Our target was an anticodon-binding domain-containing protein from Methylobacterium, and the sequence used may represent just one domain of it.

The target sequence was: MDSGSRRATAALLARLKEGLAAGYDQFVIGPDEMAAAYGVGAQTEILQDLGPGWHVRYDEGDLIVSRNIPKEAAIDQVEQKLTEIVLSLG

The site was a largely acidic surface spanning helices, strands and loops. The starting binder was an antibody Fv, made of a heavy chain (HC) and a light chain (LC) variable domain.

Its sequences were: VH: QVQLKESGPGLVAPSQSLSITCTVSGFSLTDNDVHWVRQPPGKGLEWLGVISSFGTVNYNSALMSRLSINRDNSKSQVFLKLNSLQTDDTAIYYCARGNFFSPKSLDYWGQGTLVTVSA VL: DIQMTQSPASLSASVGETVTITCRASENINYNLAWYQHKQGKSPQLLVYNADRLAEGVPSRFSGSGSGTQFSLKINSLQPEDFGSYYCQHATRRRVTFGGGTKLEIK

Modelled complex:
């Protein structure tokens, strides 16, 4: 994955963290956002960065991402992965 | 503090082009989608198109041959252009936000700008 | 393209009554439906998203319900400020369709 894709992934995870903190449990990611972060034709690759405790499904061509773990644990997981990605870019 | 504001020409002659600017504040165009919607007098809401946070544009298929949407992220502006105007293009034109957290709904709308297409 | 059929096109009711507006999708849209209020001279306002979730600041007398192809907006105990037009809306990240609207007039 090139650094542009990892920057797009970092932006996506930062927005997920904001949504979790604001009380959202379910997120809608469009095909353009998936392609920017994970490449054209990407489907569920975001699970590689989120890990266990998350579920994804498609709804009318959009990826729906939801957590199965408590909100605070989800925030911590996303923040840790975001930090890892940012450090790998430096 | 999220705001959108449309600025348009008011009165335009048929066969000419309409240009409207949506200026946004309180959010970034690279994190949010911006939609265009119009309402002709005495009629319902009609979706025109969207520019996504990534700059990808999708149009109402009935209008796509005459319509273009562009943006300038550094100026926080989204532009609507509608060519080959007819009198039934008379409407109030709105821009509206589809935010990342709830992108399938339009949570903030501009005040609207009336465009009248008349000879 | 998905079509949204909204009914009734207009209705009149008295303050204090309960009204229901319906919206039918031409195909299954799961719960991807929003409701808007549009008062004359003002911008549209989001009332409900994801079929049954109230937007921030919307009074609890509004409620949405439904899934699949049949959806409803219910307004309990109608107030004078509820006069106006109501629209349902289906969307994906790439396409939006509005219903034809319902004009609500208060007697």
């Amino acid at each position: 994955m090139d650094s542009g894709s990892r920057r797009a992934t970092a932006a996506l995870l930062a927005r997920l963290k904001e949504g979790l903190a604001a009380g959202y449990d379910q997120f809608v990611i469009g095909p353009d956002e998936m392609a920017a972060a994970y490449g054209v034709g990407a489907q569920t690759e975001i699970l590689q960065d989120l890990g266990p405790g998350w579920h994804v499904r498609y709804d009318e061509g959009d990826l729906i991402v939801s957590r199965n773990i408590p909100k605070e644990a989800a925030i911590d997981q996303v923040e840790q992965k975001l930090t890892e990605i940012v450090l790998s870019l430096g | 503090q999220v705001q959108l504001k449309e600025s348009g020409p008011g009165l335009v002659a048929p066969s000419q082009s309409l240009s409207i600017t949506c200026t946004v504040s309180g959010f970034s165009l690279t994190d949010n989608d911006v939609h265009w919607v119009r309402q002709p007098p005495g009629k319902g809401l009609e979706w025109l198109g969207v520019i996504s946070s990534f700059g990808t544009v999708n149009y109402n298929s009935a209008l796509m041959s005459r319509l273009s949407i562009n943006r300038d992220n550094s100026k926080s502006q989204v532009f609507l252009k509608l060519n080959s105007l007819q009198t039934d293009d008379t409407a109030i034109y709105y821009c509206a936000r589809g935010n990342f957290f709830s992108p399938k709904s339009l949570d903030y709308w501009g005040q609207g700008t009336l465009v009248t297409v008349s000879a | 393209d998905i079509q949204m059929t909204q009914s009734p096109a207009s209705l009149s009711a008295s303050v204090g009554e309960t009204v229901t507006i319906t919206c039918r999708a031409s195909e299954n849209i799961n719960y991807n439906l929003a409701w808007y209020q549009h008062k004359q001279g003002k911008s549209p306002q989001l009332l409900v998203y994801n079929a049954d979730r109230l937007a921030e600041g919307v009074p609890s007398r509004f409620s949405g319900s439904g899934s699949g192809t049949q959806f409803s907006l219910k307004i309990n105990s109608l107030q004078p400020e509820d006069f106006g037009s109501y629209y349902c809306q289906h969307a994906t990240r790439r396409r939006v369709t509005f219903g034809g609207g319902t004009k609500l007039e208060i007697k």

All the structures and outcomes here were computed, and none was measured in an experiment. Numbering runs sequentially along each chain, rather than by an antibody scheme. Binder residues always carry HC or LC, so any residue without a prefix belongs to the target.

At the outset, the heavy chain's third loop lay against the helix bearing R15 and E18 and reached across Y24 and V28. Its second loop met the helical residues D32, E33 and A36, while the light chain faced the acidic cluster of D59, E60 and D62. At each step, a script made substitutions in the incumbent, the best design so far, and the variant was compared with it.

The first step, HC S52->G + HC S53->P, was predicted to be damaging. In the second heavy loop, HC S52 had only grazed D32, and HC S53 had brushed R15 and E33, yet the variant could not be placed reliably on the target. Glycine loosens a backbone and proline constrains it, so the pair may have reshaped the loop as well as removing its hydroxyls. The starting design stayed.

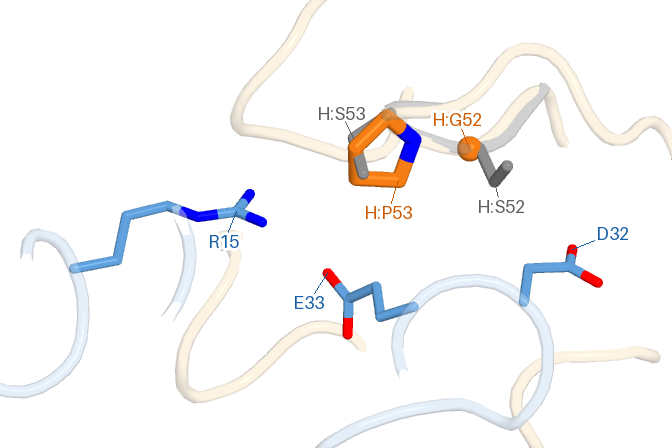
HC S52->G + HC S53->P overlaid on the earlier pose near R15, D32 and E33, with old side chains gray, new ones orange and target residues blue. The close-ups each come from a single predicted structure, whose polar contacts are dashed; the text counts only contacts that most of the models share.

Next came HC D31->S + LC N30->Q, which was predicted to be tolerated. In the first heavy loop, serine still rested against R15 but could not keep the aspartate's salt bridge. In the first light loop, the longer glutamine exchanged a hydrogen bond to D59 for a glancing contact. A new hydrogen bond from HC S53 to R15 may have offset these losses. With no net gain, the pair was not kept.

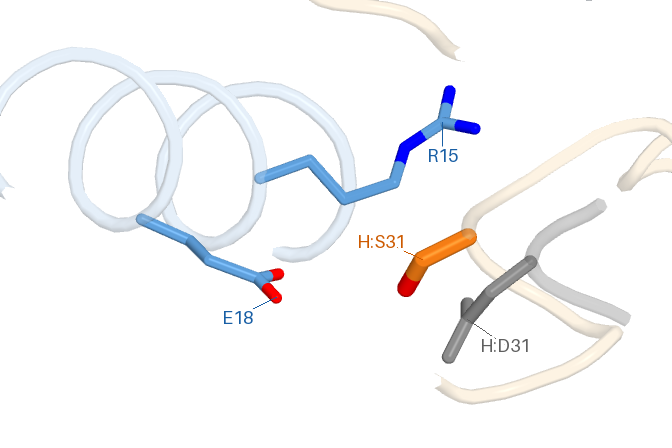
HC D31->S, shown with R15 and E18.

HC K104->Y + LC N32->D was predicted to be damaging. HC K104, in the third heavy loop, had formed salt bridges with D59 and D62, and LC N32, in the first light loop, had hydrogen-bonded to D59 and E60. No dependable pose emerged afterward. Removing a positive charge and adding a negative one beside these carboxylates plausibly caused repulsion, though the two effects were not separated.

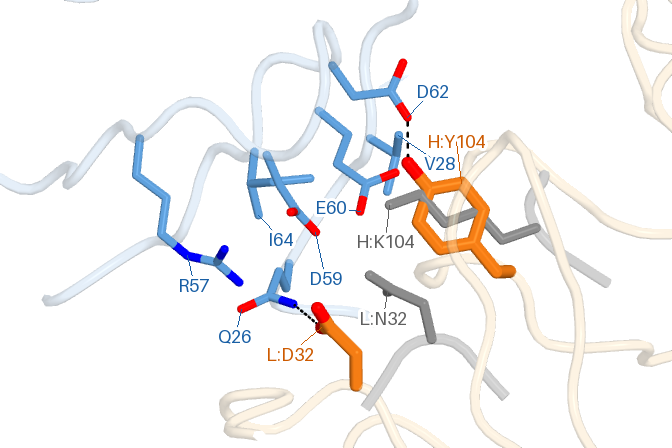
HC K104->Y + LC N32->D among target residues including D59, E60 and D62.

For HC F54->H + HC T56->Y, the prediction was damaging too. The HC F54 ring had lain across D32, E33 and A36, with HC T56 hydrogen-bonding to D32. The variant's position was uncertain. Histidine is more polar than phenylalanine and tyrosine far bulkier than threonine, so either could have spoiled the second heavy loop's fit against this helix.

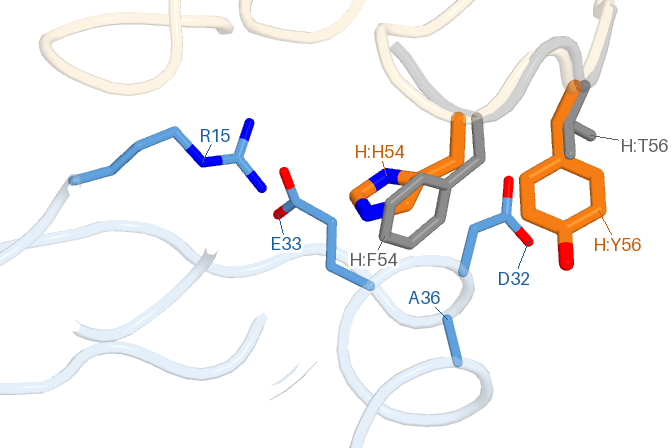
HC F54->H + HC T56->Y overlaid on the earlier pose beside D32, E33 and A36.

HC F100->Q, in the third heavy loop, was predicted to be advantageous. Phenylalanine had nestled against L12, R15 and L16, whereas glutamine only skimmed R15 and E18. Elsewhere, LC R94 gained a salt bridge to D62, while those from HC D31 to R15 and from HC K104 to D62 disappeared. These contacts did not readily explain the gain, although a polar residue may have suited the charged neighbors better than a ring. This variant became the incumbent.

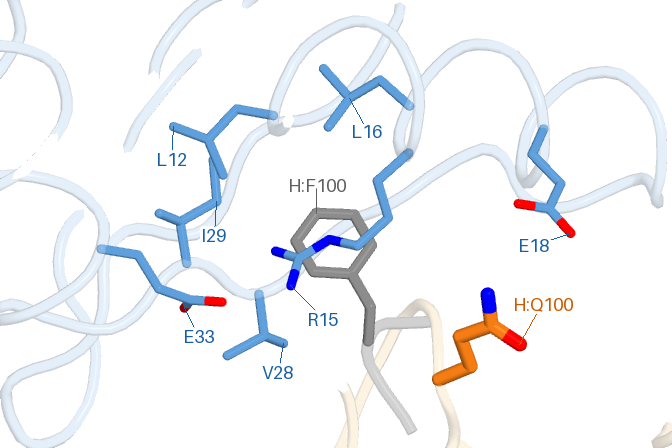
HC F100->Q, shown with target residues including L12, R15, L16 and E18.

The following step, HC F54->L + LC N32->M, was predicted to be severely damaging. In the incumbent, HC F54 leaned on D32 and E33, and LC N32 hydrogen-bonded to D59. The variant had no trustworthy placement. Leucine kept a nonpolar character, while methionine gave up the amide that donated the hydrogen bond, but this pair alone could not assign the blame.

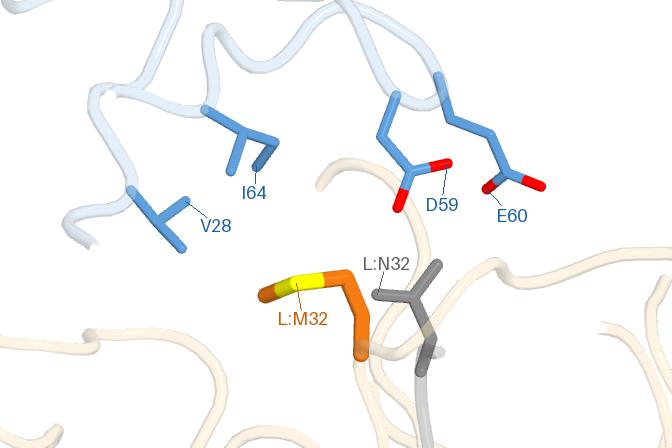
LC N32->M near V28, D59, E60 and I64.

HC F54->L + HC K104->H was predicted to be damaging, and the incumbent stood. Besides replacing the ring beside D32 and E33, it removed a lysine that lay along V28 and formed a salt bridge with D59. The new contacts could not be established. Histidine is shorter and mostly uncharged at neutral pH, so it was probably a poor substitute for that lysine.

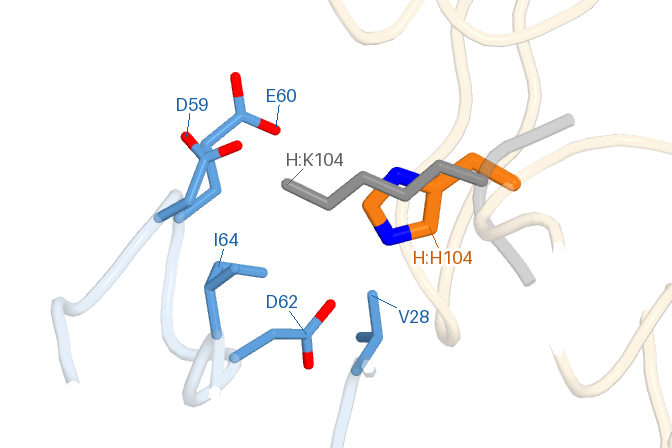
HC K104->H with V28, D59, E60, D62 and I64.

On its own, LC R53->N was predicted to be highly damaging. This arginine in the second light loop had made only marginal contact with D25, yet without it the binding geometry became uncertain. So slight a contact did not explain the result, though longer-range attraction to an acidic surface may have mattered.

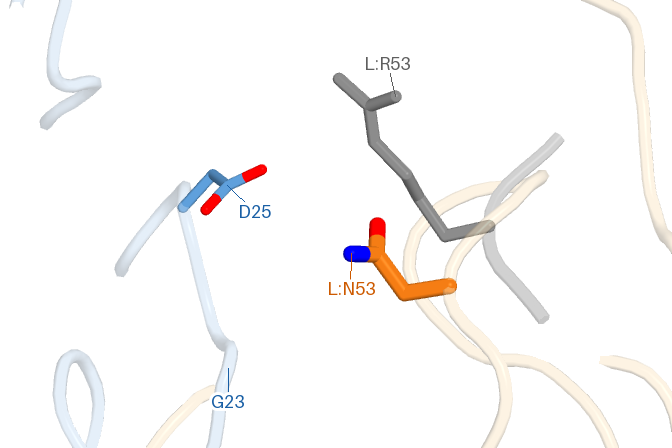
LC R53->N near G23 and D25.

With HC F101->T + LC A91->D, the predicted effect was strongly damaging. HC F101, in the third heavy loop, had been seated among R15, E18, G19, Y24 and F27, and LC A91, in the third light loop, had just reached E60. No convincing complex resulted. Threonine was probably too small to fill the ring's place, and aspartate would have brought like charge toward E60.

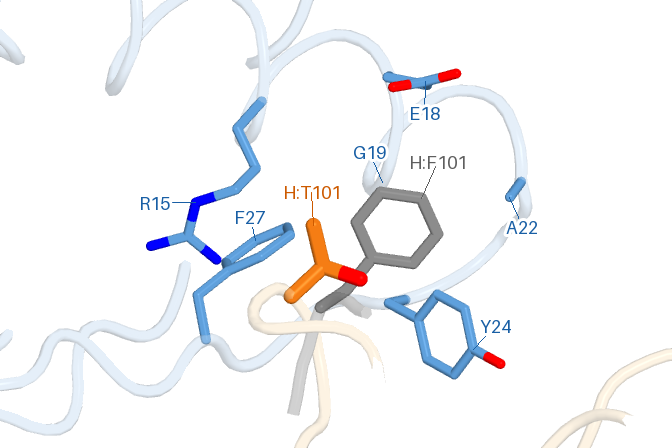
HC F101->T with R15, E18, G19, A22, Y24 and F27.

HC N99->D + LC N32->Q was also predicted to be very damaging. HC N99, in the third heavy loop, had hydrogen-bonded to Y24, and LC N32 to D59, and the variant's pose was left unresolved. Both changes look conservative, but one added negative charge against an acidic target and the other lengthened the side chain carrying the amide. Either might have disrupted a closely spaced polar contact.

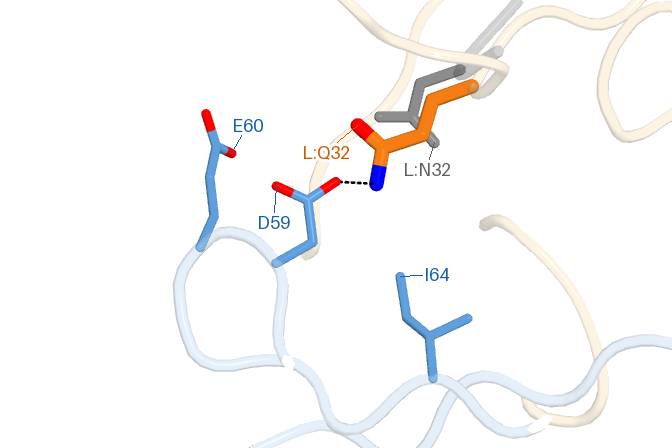
LC N32->Q beside D59, E60 and I64.

Then came HC F101->L + LC N50->S, predicted to be heavily damaging. The first removed the ring that lay between the R15 helix and the aromatics Y24 and F27, and the second shortened a residue of the second light loop that had brushed Q26. The variant could not be positioned with any assurance. Together with the threonine result, this suggested a need for a broad, flat side chain at HC 101, although neither replacement was tested alone.

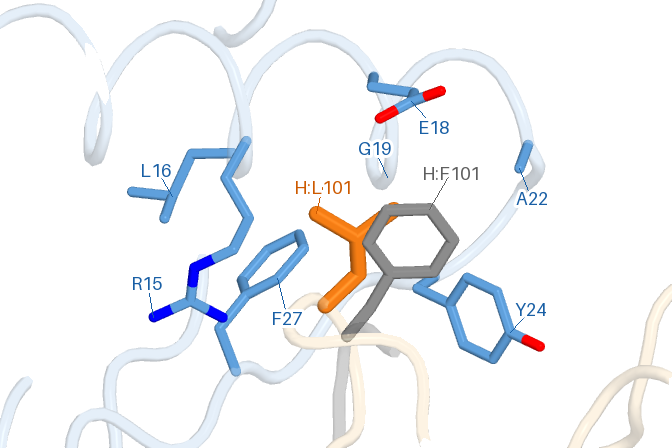
HC F101->L among target residues including R15, E18, G19, Y24 and F27.

HC Q100->K + LC A91->G was predicted to be advantageous. Where glutamine had merely skimmed the helix, lysine formed a salt bridge with E18, lay against R15 and made a backbone hydrogen bond to it. Glycine lost the alanine's faint contact with E60 and made no lasting one of its own. The charge pairing was an attractive explanation, but glycine may also have helped its loop settle. Both were carried into the new incumbent.

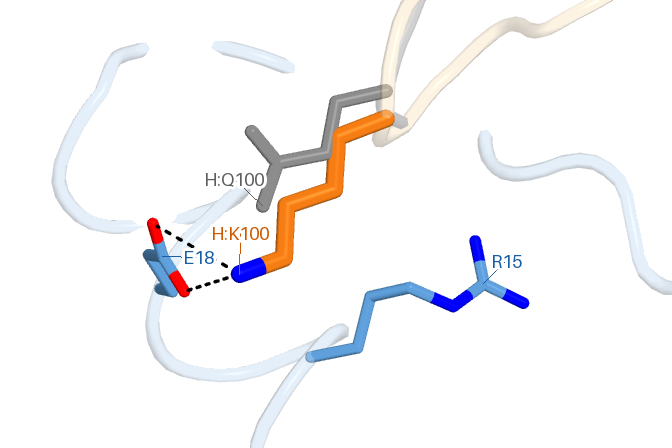
HC Q100->K with R15 and E18.

LC N30->H was predicted to be tolerated. Like asparagine, histidine rested against D59 and hydrogen-bonded to it. Since glutamine had earlier been accommodated even with that bond lost, this position seemed fairly forgiving of polar replacements. The incumbent kept its asparagine.

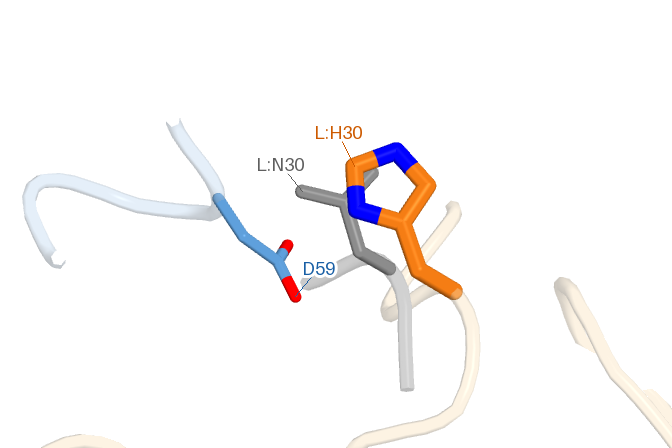
LC N30->H beside D59.

Tested alone, LC N32->M was predicted to be severely damaging. The asparagine had been hydrogen-bonding to D59 and E60, and methionine left no credible pose. This substitution could therefore have accounted for the earlier loss when it accompanied HC F54->L. Aspartate and glutamine had also appeared only in losing variants, consistent with a need for a short, neutral hydrogen-bond donor.

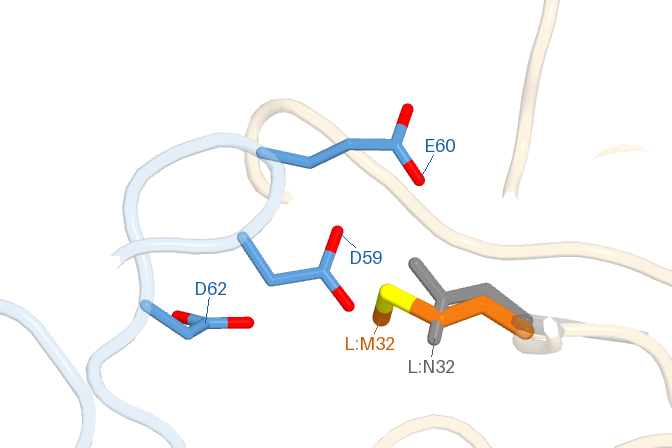
LC N32->M overlaid on the earlier pose near D59, E60 and D62.

For LC T92->K, the prediction was strongly damaging. The threonine, in the third light loop, had sat against E60, and the lysine variant found no well-defined placement. A positive charge might seem ideal there, but the long side chain perhaps did not fit where a compact, branched one had.

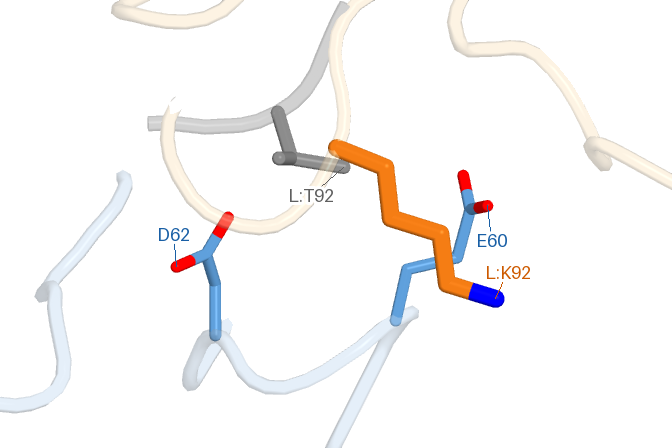
LC T92->K overlaid on the earlier pose near E60 and D62.

HC F54->K was likewise predicted to be highly damaging. Phenylalanine had lain against D32 and E33, and with lysine the arrangement of the complex became unclear. Despite the neighboring acids, this position apparently called for nonpolar contact with the helix surface rather than a charge partner.

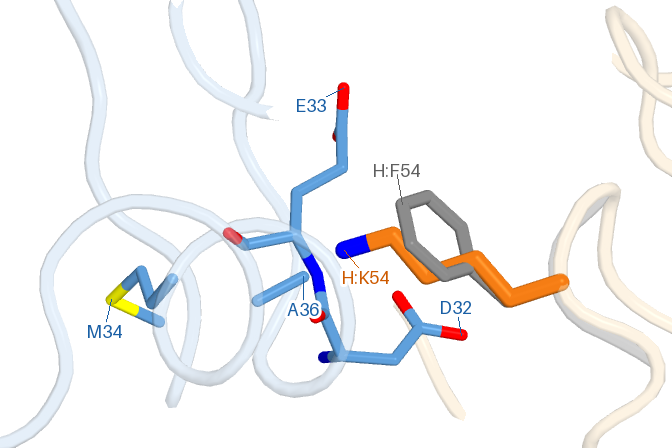
HC F54->K overlaid on the earlier pose with D32, E33, M34 and A36.

HC N32->T + HC F54->L was predicted to be strongly advantageous. Leucine preserved the contact with D32 and E33, while HC 32, in the first heavy loop, had no persistent target contact before or after. HC S53 gained a hydrogen bond to E33, HC T56 settled against D32, and LC R93 hydrogen-bonded to the V28 backbone, although HC K100 lost its contacts with R15. The loops may have seated better, but neither substitution could be credited alone. Leucine's earlier losses might thus have reflected its partner substitutions or the different background. Both changes were kept.

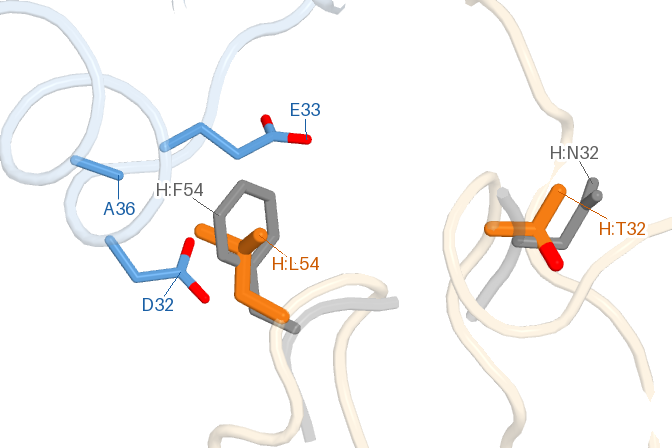
HC N32->T + HC F54->L, shown with D32, E33 and A36.

That variant was the best overall, with a confidently modelled interface and a large predicted advantage over the start. Its net changes were HC N32->T + HC F54->L + HC F100->K + LC A91->G.

Its sequences were: VH: QVQLKESGPGLVAPSQSLSITCTVSGFSLTDTDVHWVRQPPGKGLEWLGVISSLGTVNYNSALMSRLSINRDNSKSQVFLKLNSLQTDDTAIYYCARGNKFSPKSLDYWGQGTLVTVSA VL: DIQMTQSPASLSASVGETVTITCRASENINYNLAWYQHKQGKSPQLLVYNADRLAEGVPSRFSGSGSGTQFSLKINSLQPEDFGSYYCQHGTRRRVTFGGGTKLEIK

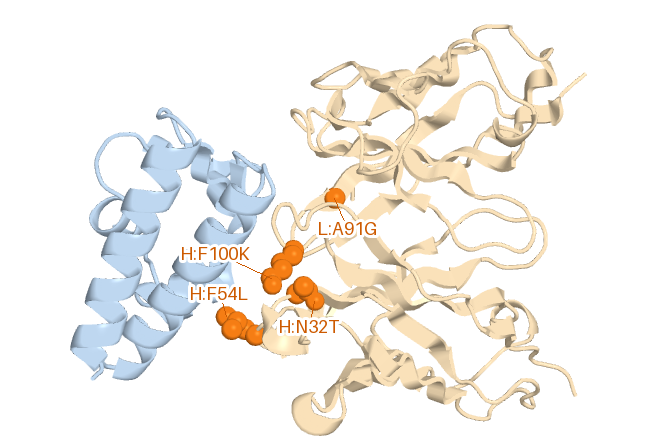
The whole final complex, with the target pale blue, the binder pale orange and side chains that differ from the start as orange spheres.

So what did this target want from a binder? Around the R15 helix, the predictions favored an aromatic ring at HC 101, reaching Y24 and F27, flanked by a neutral amide at HC 99 and a polar residue at HC 100, with lysine pairing with E18 in the best design. Against D32 and E33, they favored a nonpolar side chain at HC 54, with small hydroxyl residues at HC 52, 53 and 56. At the acidic cluster, they favored asparagine at LC 32, compact threonine at LC 92 and lysine at HC 104. LC H90, LC R93 and LC R94 also engaged that cluster but were never varied. Arginine at LC 53 was worth keeping, while LC 30 and HC 31 allowed some latitude.

The predictions argued against shrinking HC 101 or adding acidic residues at the interface, though those changes were only tested in pairs. They also argued against placing lysine simply because a carboxylate was near, as at HC 54 and LC 92. Positive charge appeared to suit this acidic surface only where the side chain also fitted.